# Antibody changes at the surface of a cold-shock protein

The starting design is an antibody Fv, a paired heavy and light variable domain, modelled against a cold-shock protein.

Target: MATGTVKWFNAEKGFGFIAPDDGSADVFAHYSAIASSGYKSLDENQKVEFEVTQGPKGPQAENIRAL

Starting design: VH: QVQLVQSGAEVKKPGSSVKVSCKAFGGSFSSFLFSWVRQAPGQGLEWMGRIDDLFDITNYAQKFQGRVTLIADKSTNTAYMELSSLRSEDTAVYYCAGVLIGSDPKLDEIWGQGTMVTVSS VL: DIQMTQSPSSLSASVGDRVTITCRASQGIYNVLAWYQQKPEKAPKSLIYAASKLQSGVPSRFSGSGSGTDFTLTISSLQPEDFATYYCQQSLNGISTFGGGTKVEIK

Here is the predicted structure of the unmutated complex.
Amino acid sequence: MATGTVKWFNAEKGFGFIAPDDGSADVFAHYSAIASSGYKSLDENQKVEFEVTQGPKGPQAENIRAL
Amino acid sequence: QVQLVQSGAEVKKPGSSVKVSCKAFGGSFSSFLFSWVRQAPGQGLEWMGRIDDLFDITNYAQKFQGRVTLIADKSTNTAYMELSSLRSEDTAVYYCAGVLIGSDPKLDEIWGQGTMVTVSS
Amino acid sequence: DIQMTQSPSSLSASVGDRVTITCRASQGIYNVLAWYQQKPEKAPKSLIYAASKLQSGVPSRFSGSGSGTDFTLTISSLQPEDFATYYCQQSLNGISTFGGGTKVEIK
Repeated sequence: MATGTVKWFNAEKGFGFIAPDDGSADVFAHYSAIASSGYKSLDENQKVEFEVTQGPKGPQAENIRAL
Repeated sequence: QVQLVQSGAEVKKPGSSVKVSCKAFGGSFSSFLFSWVRQAPGQGLEWMGRIDDLFDITNYAQKFQGRVTLIADKSTNTAYMELSSLRSEDTAVYYCAGVLIGSDPKLDEIWGQGTMVTVSS
Repeated sequence: DIQMTQSPSSLSASVGDRVTITCRASQGIYNVLAWYQQKPEKAPKSLIYAASKLQSGVPSRFSGSGSGTDFTLTISSLQPEDFATYYCQQSLNGISTFGGGTKVEIK
């Protein structure tokens, strides 16, 4: 379980990036990984908790939650 | 320079199916989120669906549910849209549009040139 | 699916005019609205995302506003190259809908 800050998120395209608090590489965030039943989006500079997995394009987030 | 190149124009009979291809050049196929949009002659834009293959997610407009299938083929860098049970109302230009997954929030779309599908007796 | 009602369906204006185009969503879509420009025989081009943010290379005479259900595209001083049809698009939670389009003709 990692923490970080949303670098940016484009809700129309349904993805963005999270900057991890530990300074590791930016993590890809897809709207489907957002733990919400309603509006699946993130705000720039939002603090989040997430799991990191390795996808074909590098690190990606799962189970993204607002802190 | 990333480009999307679509298959050529098609003439189809009512009741048949069509499969339009959209091949990505200059970038990995896994770097794209693909949408399909059509436009009948003299008409507006109509969103058909989108495939986020990296996440195994496909969404369809309700109007096309059950008639459209979106397919991604990573081995050939090609997305496909298949529309079945064609009717004259399906005569349109069919566009694919892709978003290259990257670090810039402005995320410009890259559009294919369009594929004219004509459905006539 | 969420419906988008766009008005007017067409308009004629002179170079230098302020042009306003509106879209209304059938339910709240927050700010998840884009504006597109399409010229004859061409694929659409994205102008605005997140209701109000300009895409790369889009002239500053274009602006967007609104949130929730009511949205506006404004061209502050219409130019000859702005002859086109304009569409709004909502994209809430991965499902998109276009408005019916507004054809802008320059006299």

Its heavy chain covers the target's aromatic residues W8, F15, F28 and H30, and heavy E109 forms a salt bridge with K13. Its light chain meets two target loops, around E12 and Y39. Every structure and binding effect described here is predicted by computer, not measured.

Antibody residues are labelled heavy or light and numbered sequentially along each chain; other residues belong to the target. Each mutant is built on and compared with the working design, the best so far.

## 1. Heavy L100→P / light G94→Y

Heavy L100 in CDR-H3 only grazes F15, and light G94 in CDR-L3 hardly reaches Y31. What do proline and tyrosine do here?

Result: The modelled interaction gets much stronger, and this mutant becomes the working design, carrying both changes forward. Light Y94 packs against E12, K13, G14 and Y31 and hydrogen-bonds to the K40 backbone, while heavy P100 stays marginal. The tyrosine probably fills space that glycine leaves empty, though proline may also help by stiffening its loop.

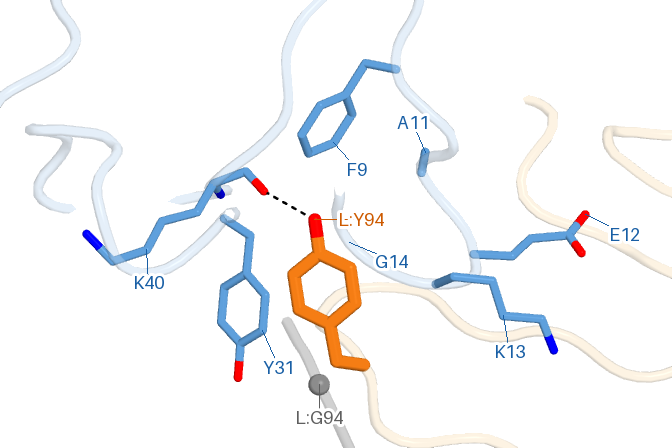
Light G94→Y near target E12, K13, G14, Y31 and K40, with the old side chain gray, the new one orange and target residues blue. Here and below, any dashes link polar atoms that lie close in one sampled model; the text follows the consensus of the predictions, so the two can differ.

## 2. Heavy L54→R / heavy I57→L

In CDR-H2, heavy L54 rests on F28, while heavy I57 skims H30, Y31 and S32. How do arginine and leucine compare?

Result: The modelled interaction holds about level, so the working design stands. Heavy R54 keeps the F28 contact, adds P56 and hydrogen-bonds to Q60; heavy L57 remains peripheral. The cost of drawing arginine out of water may offset its extra contacts.

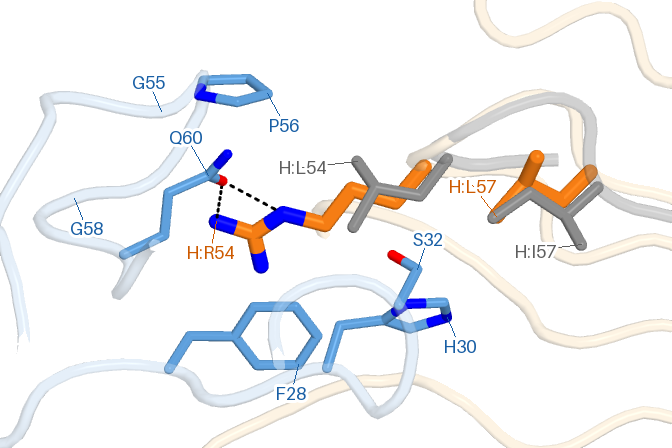
Heavy L54→R / heavy I57→L beside target F28, H30, S32, P56 and Q60.

## 3. Heavy L33→T / light A50→F

Heavy L33 in CDR-H1 leans on K13, and light A50 in CDR-L2 makes a backbone hydrogen bond to E12. What if the first shrinks and the second grows?

Result: This pair weakens the modelled interaction and is set aside. Heavy T33 has no stable target contact. Light F50 keeps the backbone bond and packs on N10, A11 and E12. A ring against this largely polar turn may not repay the lost leucine packing.

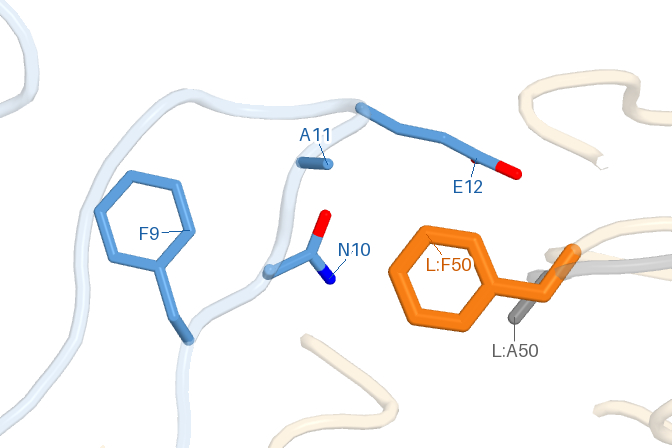
Light A50→F beside target N10, A11 and E12.

## 4. Heavy D52→K / heavy V99→Y

Heavy D52 packs against H30 and hydrogen-bonds to it, while heavy V99 touches K13. What follows from a charge reversal and an added ring?

Result: The modelled interaction is far weaker, and neither change is kept. Heavy K52 lies against F28 and H30 without the hydrogen bond, and heavy L54 loses F28. Heavy Y99 contacts K13 and F15. Losing the aspartate's bond is a plausible cause, as is crowding by the tyrosine.

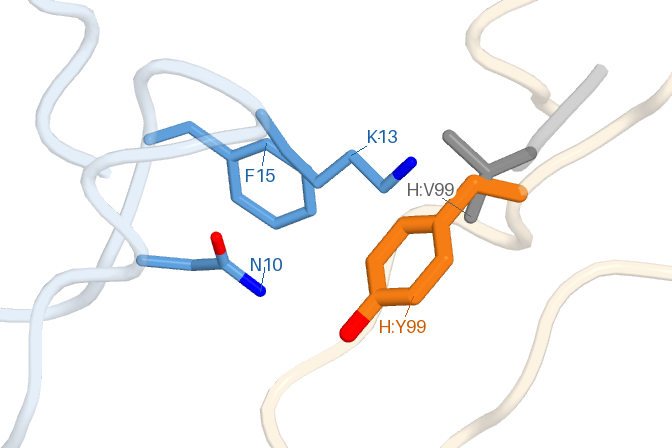
Heavy V99→Y beside target N10, K13 and F15.

## 5. Heavy G102→P / light Y30→V

Heavy G102 brushes F15, F17 and F28, and light Y30 in CDR-L1 packs on Y39. What happens with proline and valine?

Result: Little changes in the modelled interaction, and the working design stays. Heavy P102 settles against F15, while light V30 has no lasting hold on the target. The gain and loss may cancel, or both may be minor.

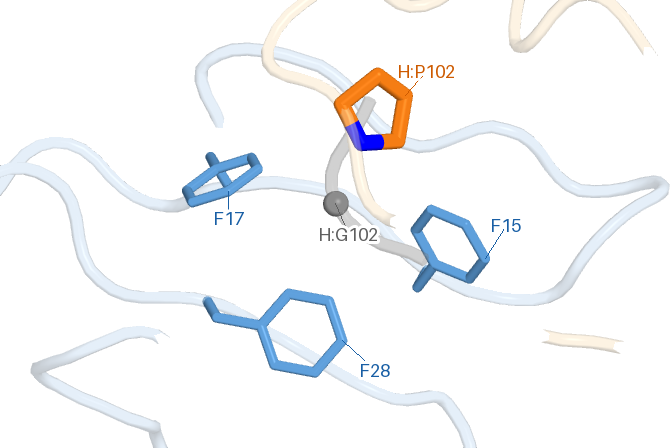
Heavy G102→P beside target F15, F17 and F28.

## 6. Light L33→A / light L92→I

Light L33 scarcely meets E12, and light L92 sits against Y39. Does trimming one and reshaping the other matter?

Result: The modelled interaction is essentially unchanged, so the pair is not adopted. Light A33 is still marginal, light I92 keeps the Y39 contact, and light Y94 now touches Y39 too. Isoleucine apparently supplies much the same nonpolar surface as leucine.

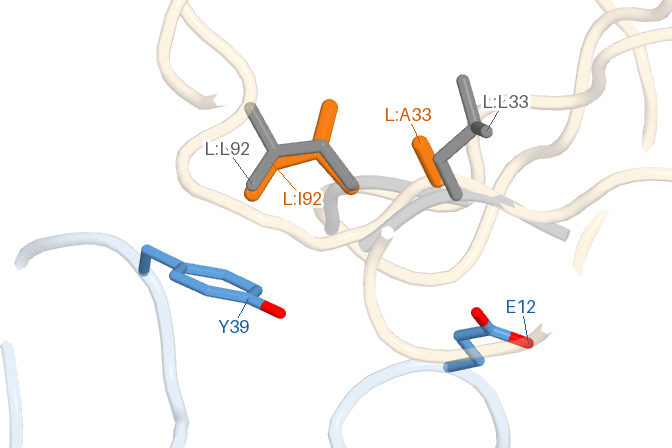
Light L33→A / light L92→I beside target E12 and Y39.

## 7. Heavy V99→G / light S91→P

Heavy V99 and light S91 pack on the adjacent target residues K13 and E12, respectively. How do glycine and proline fare?

Result: A far weaker modelled interaction rules this mutant out. No reliable binding arrangement emerges, so its contacts cannot be read. Glycine removes a side chain and proline restricts the backbone; either could unsettle the loops around this turn.

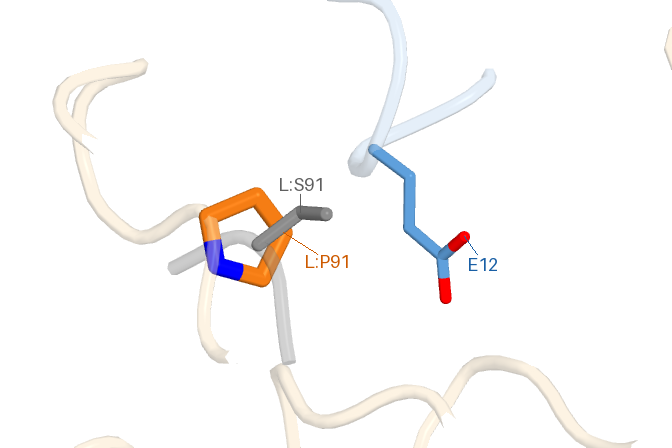
Light S91→P near target E12.

## 8. Light N93→L / light Y94→K

Light N93 touches Y39, while light Y94 spans E12, K13, G14 and Y31 and bonds to the K40 backbone. What do leucine and lysine offer?

Result: The modelled interaction weakens sharply, and both changes are dropped. Light L93 still meets Y39. Light K94 keeps G14 and Y31 and bonds to the A11 backbone, but loses E12, K13 and K40. A flexible, charged chain probably fills this site less well than a ring.

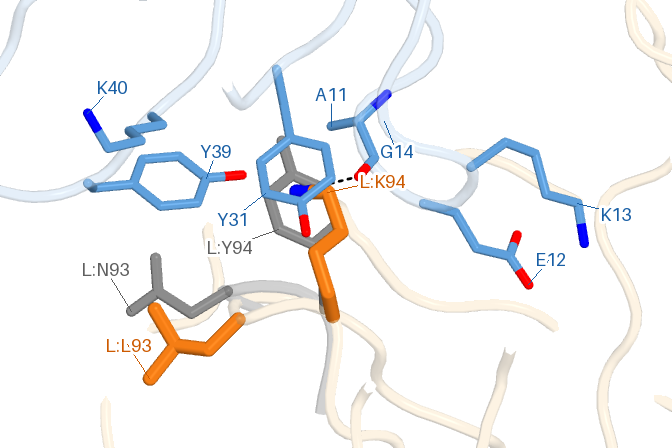
Light N93→L / light Y94→K among target A11, E12, K13, G14, Y31, Y39 and K40.

## 9. Light Y30→N / light Y94→F

Light Y30 packs on Y39, and light Y94 hydrogen-bonds to the K40 backbone. What if the first becomes asparagine and the second sheds its hydroxyl?

Result: The modelled interaction gets weaker, leaving the working design in place. Light F94 retains E12, G14 and Y31 but loses K13 and the K40 bond, and light N30 hardly reaches Y39. Since mutant 5 tolerates losing light Y30, the hydroxyl is the likelier explanation, though it is not tested alone.

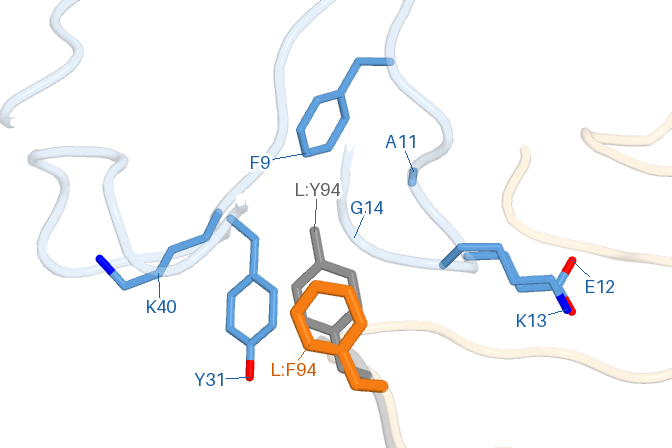
Light Y94→F among target E12, K13, G14, Y31 and K40.

## 10. Heavy G102→V / light Y94→G

Heavy G102 lies just off F15, F17 and F28, and light Y94 sits between the E12 turn and Y31. What comes of adding one side chain and removing the other?

Result: The modelled interaction becomes much weaker, and the mutant is discarded. Light G94 merely grazes Y31, and heavy V102 makes only faint contacts. Heavy P100 is still present, which suggests the tyrosine drives much of mutant 1's gain, although the valine could also be harmful.

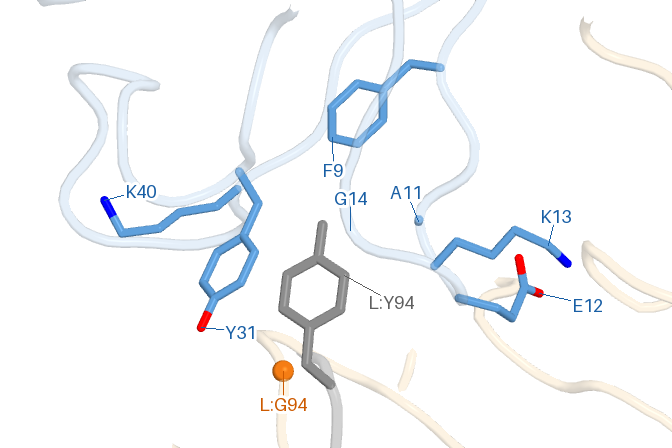
Light Y94→G among target E12, K13, G14, Y31 and K40.

## 11. Light N93→R / light Y94→R

Light N93 rests on Y39, and light Y94 combines ring packing with a bond to K40. How do two arginines compare?

Result: They make the modelled interaction far weaker and are not retained. Light R93 keeps Y39. Light R94 bonds to the A11 and K40 backbones but packs only on Y31, and light A50 loses its E12 bond. Hydrogen bonds seemingly cannot replace the ring's fit, and added positive charge near K13 and K40 may also hurt.

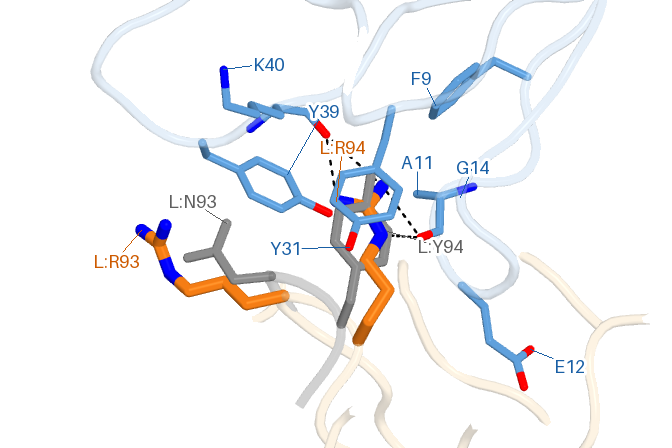
Light N93→R / light Y94→R among target A11, E12, Y31, Y39 and K40.

## 12. Heavy P105→N / light L92→W

Heavy P105 lies against W8, and light L92 against Y39. What do asparagine and tryptophan bring?

Result: The outcome is a weaker modelled interaction, and the working design stands. Both new residues keep those contacts, and heavy N105 adds a backbone bond to N10. However, heavy E109 loses its K13 salt bridge, light Y30 loses Y39, and light Y94 loses E12. The bulky tryptophan or a looser CDR-H3 may displace these neighbours.

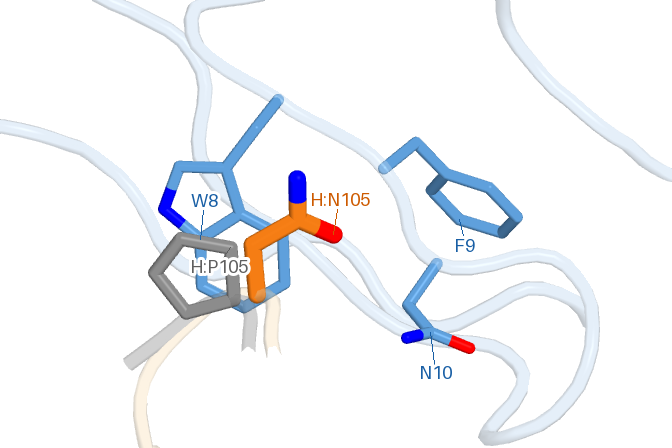
Heavy P105→N beside target W8, F9 and N10.

## 13. Heavy S30→Q / light Y49→S

Heavy S30 in CDR-H1 barely reaches K57, and the framework residue light Y49 skims N10 and E12. What do glutamine and serine do at these edges?

Result: The modelled interaction gets stronger, and both changes enter the working design. Neither new side chain makes much contact. Elsewhere, heavy L54 packs on K57, and heavy I101 and heavy S103 gain backbone bonds to K57 and W8, respectively. The antibody may seat itself better, but these contacts also appear in mutants predicted to be weaker, so they do not fully explain the gain.

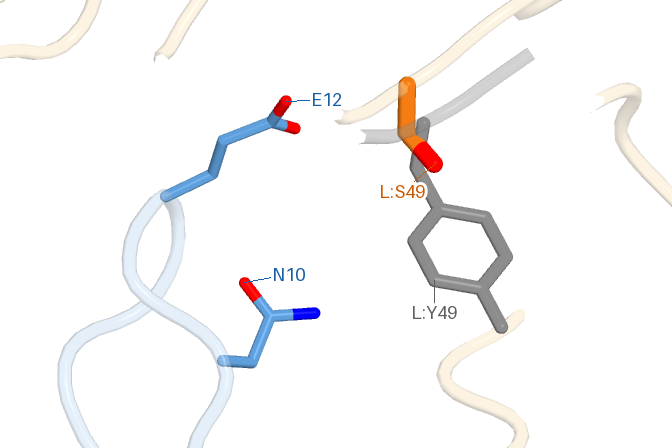
Light Y49→S beside target N10 and E12.

## 14. Heavy P105→F / light L33→N

Heavy P105 packs on W8, while light L33 only brushes E12. How do phenylalanine and asparagine fare?

Result: There is no clear shift in the modelled interaction, and neither change is adopted. Heavy F105 leaves W8 and just grazes N10, while light N33 stays marginal. Heavy V99 gains F15, but heavy N59 loses its hydrogen bond to Y31. Proline's contact with W8 appears dispensable here.

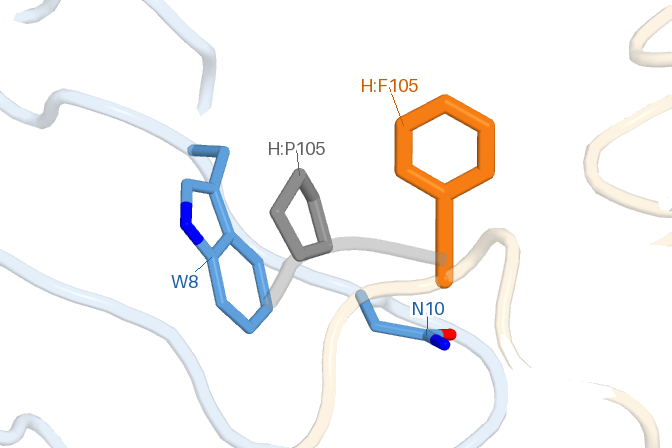
Heavy P105→F beside target W8 and N10.

## 15. Light Y30→I / light S91→R

Light Y30 lies against Y39, and light S91 against the acidic E12. What happens with isoleucine and arginine?

Result: The modelled interaction weakens greatly, so the working design stays. Light I30 keeps Y39 and light R91 forms a salt bridge with E12, but heavy L107 loses its packing on W8, N10 and K13. The long arginine probably crowds CDR-H3, costing more than the charge pair returns.

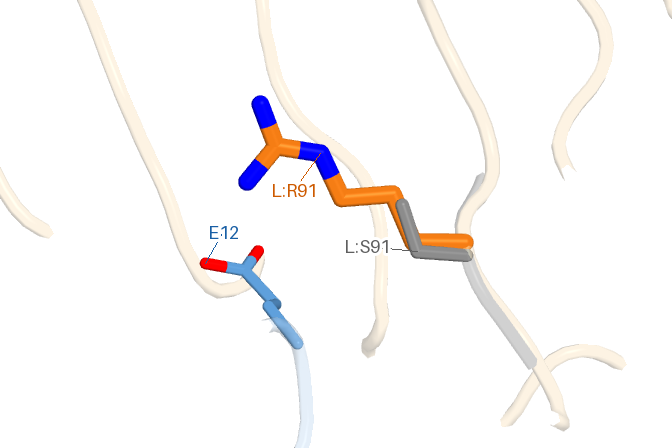
Light S91→R beside target E12.

## The final design

Mutant 13 is the best overall, carrying heavy S30→Q / heavy L100→P / light Y49→S / light G94→Y. Its interface is confidently predicted, and its modelled interaction is much stronger than the starting design's.

Final design: VH: QVQLVQSGAEVKKPGSSVKVSCKAFGGSFQSFLFSWVRQAPGQGLEWMGRIDDLFDITNYAQKFQGRVTLIADKSTNTAYMELSSLRSEDTAVYYCAGVPIGSDPKLDEIWGQGTMVTVSS VL: DIQMTQSPSSLSASVGDRVTITCRASQGIYNVLAWYQQKPEKAPKSLISAASKLQSGVPSRFSGSGSGTDFTLTISSLQPEDFATYYCQQSLNYISTFGGGTKVEIK

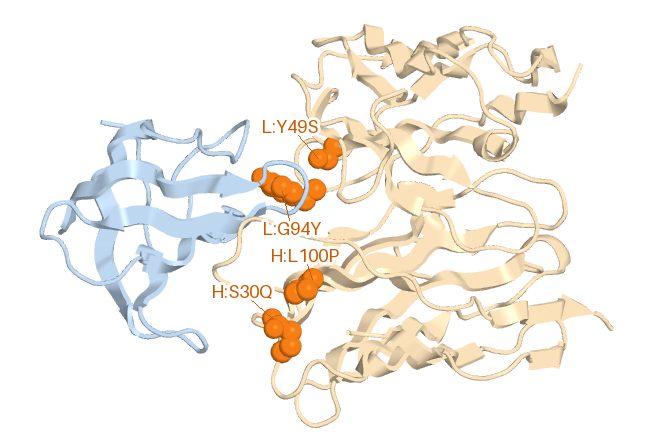
The final complex, with the target pale blue, the antibody pale orange and side chains that differ from the start as orange spheres.

## What does this target want from a binder?

The predictions favor tyrosine at light 94, with its ring against E12, K13, G14 and Y31 and a hydrogen bond to the K40 backbone. Every mutant that replaces it has a weaker modelled interaction, though each also carries another change.

The preferred models cover W8, F15 and F28 with nonpolar side chains at heavy L54, F55, I101 and L107. They hold K13 with heavy L33, V99, R50 and the acidic E109, and pair heavy D52 with H30. Small residues at light 50 and 91 suit the E12 turn, and leucine or isoleucine at light 92 suits Y39. Heavy 54 also appears to accept arginine, and light 30 and 33 look tolerant.

Paired changes leave individual blame uncertain, but the predictions argue against positive charge at light 94 or heavy 52, arginine or proline at light 91, and tyrosine or glycine at heavy 99. They do not favor a new hydrogen bond or salt bridge that comes at the expense of existing packing.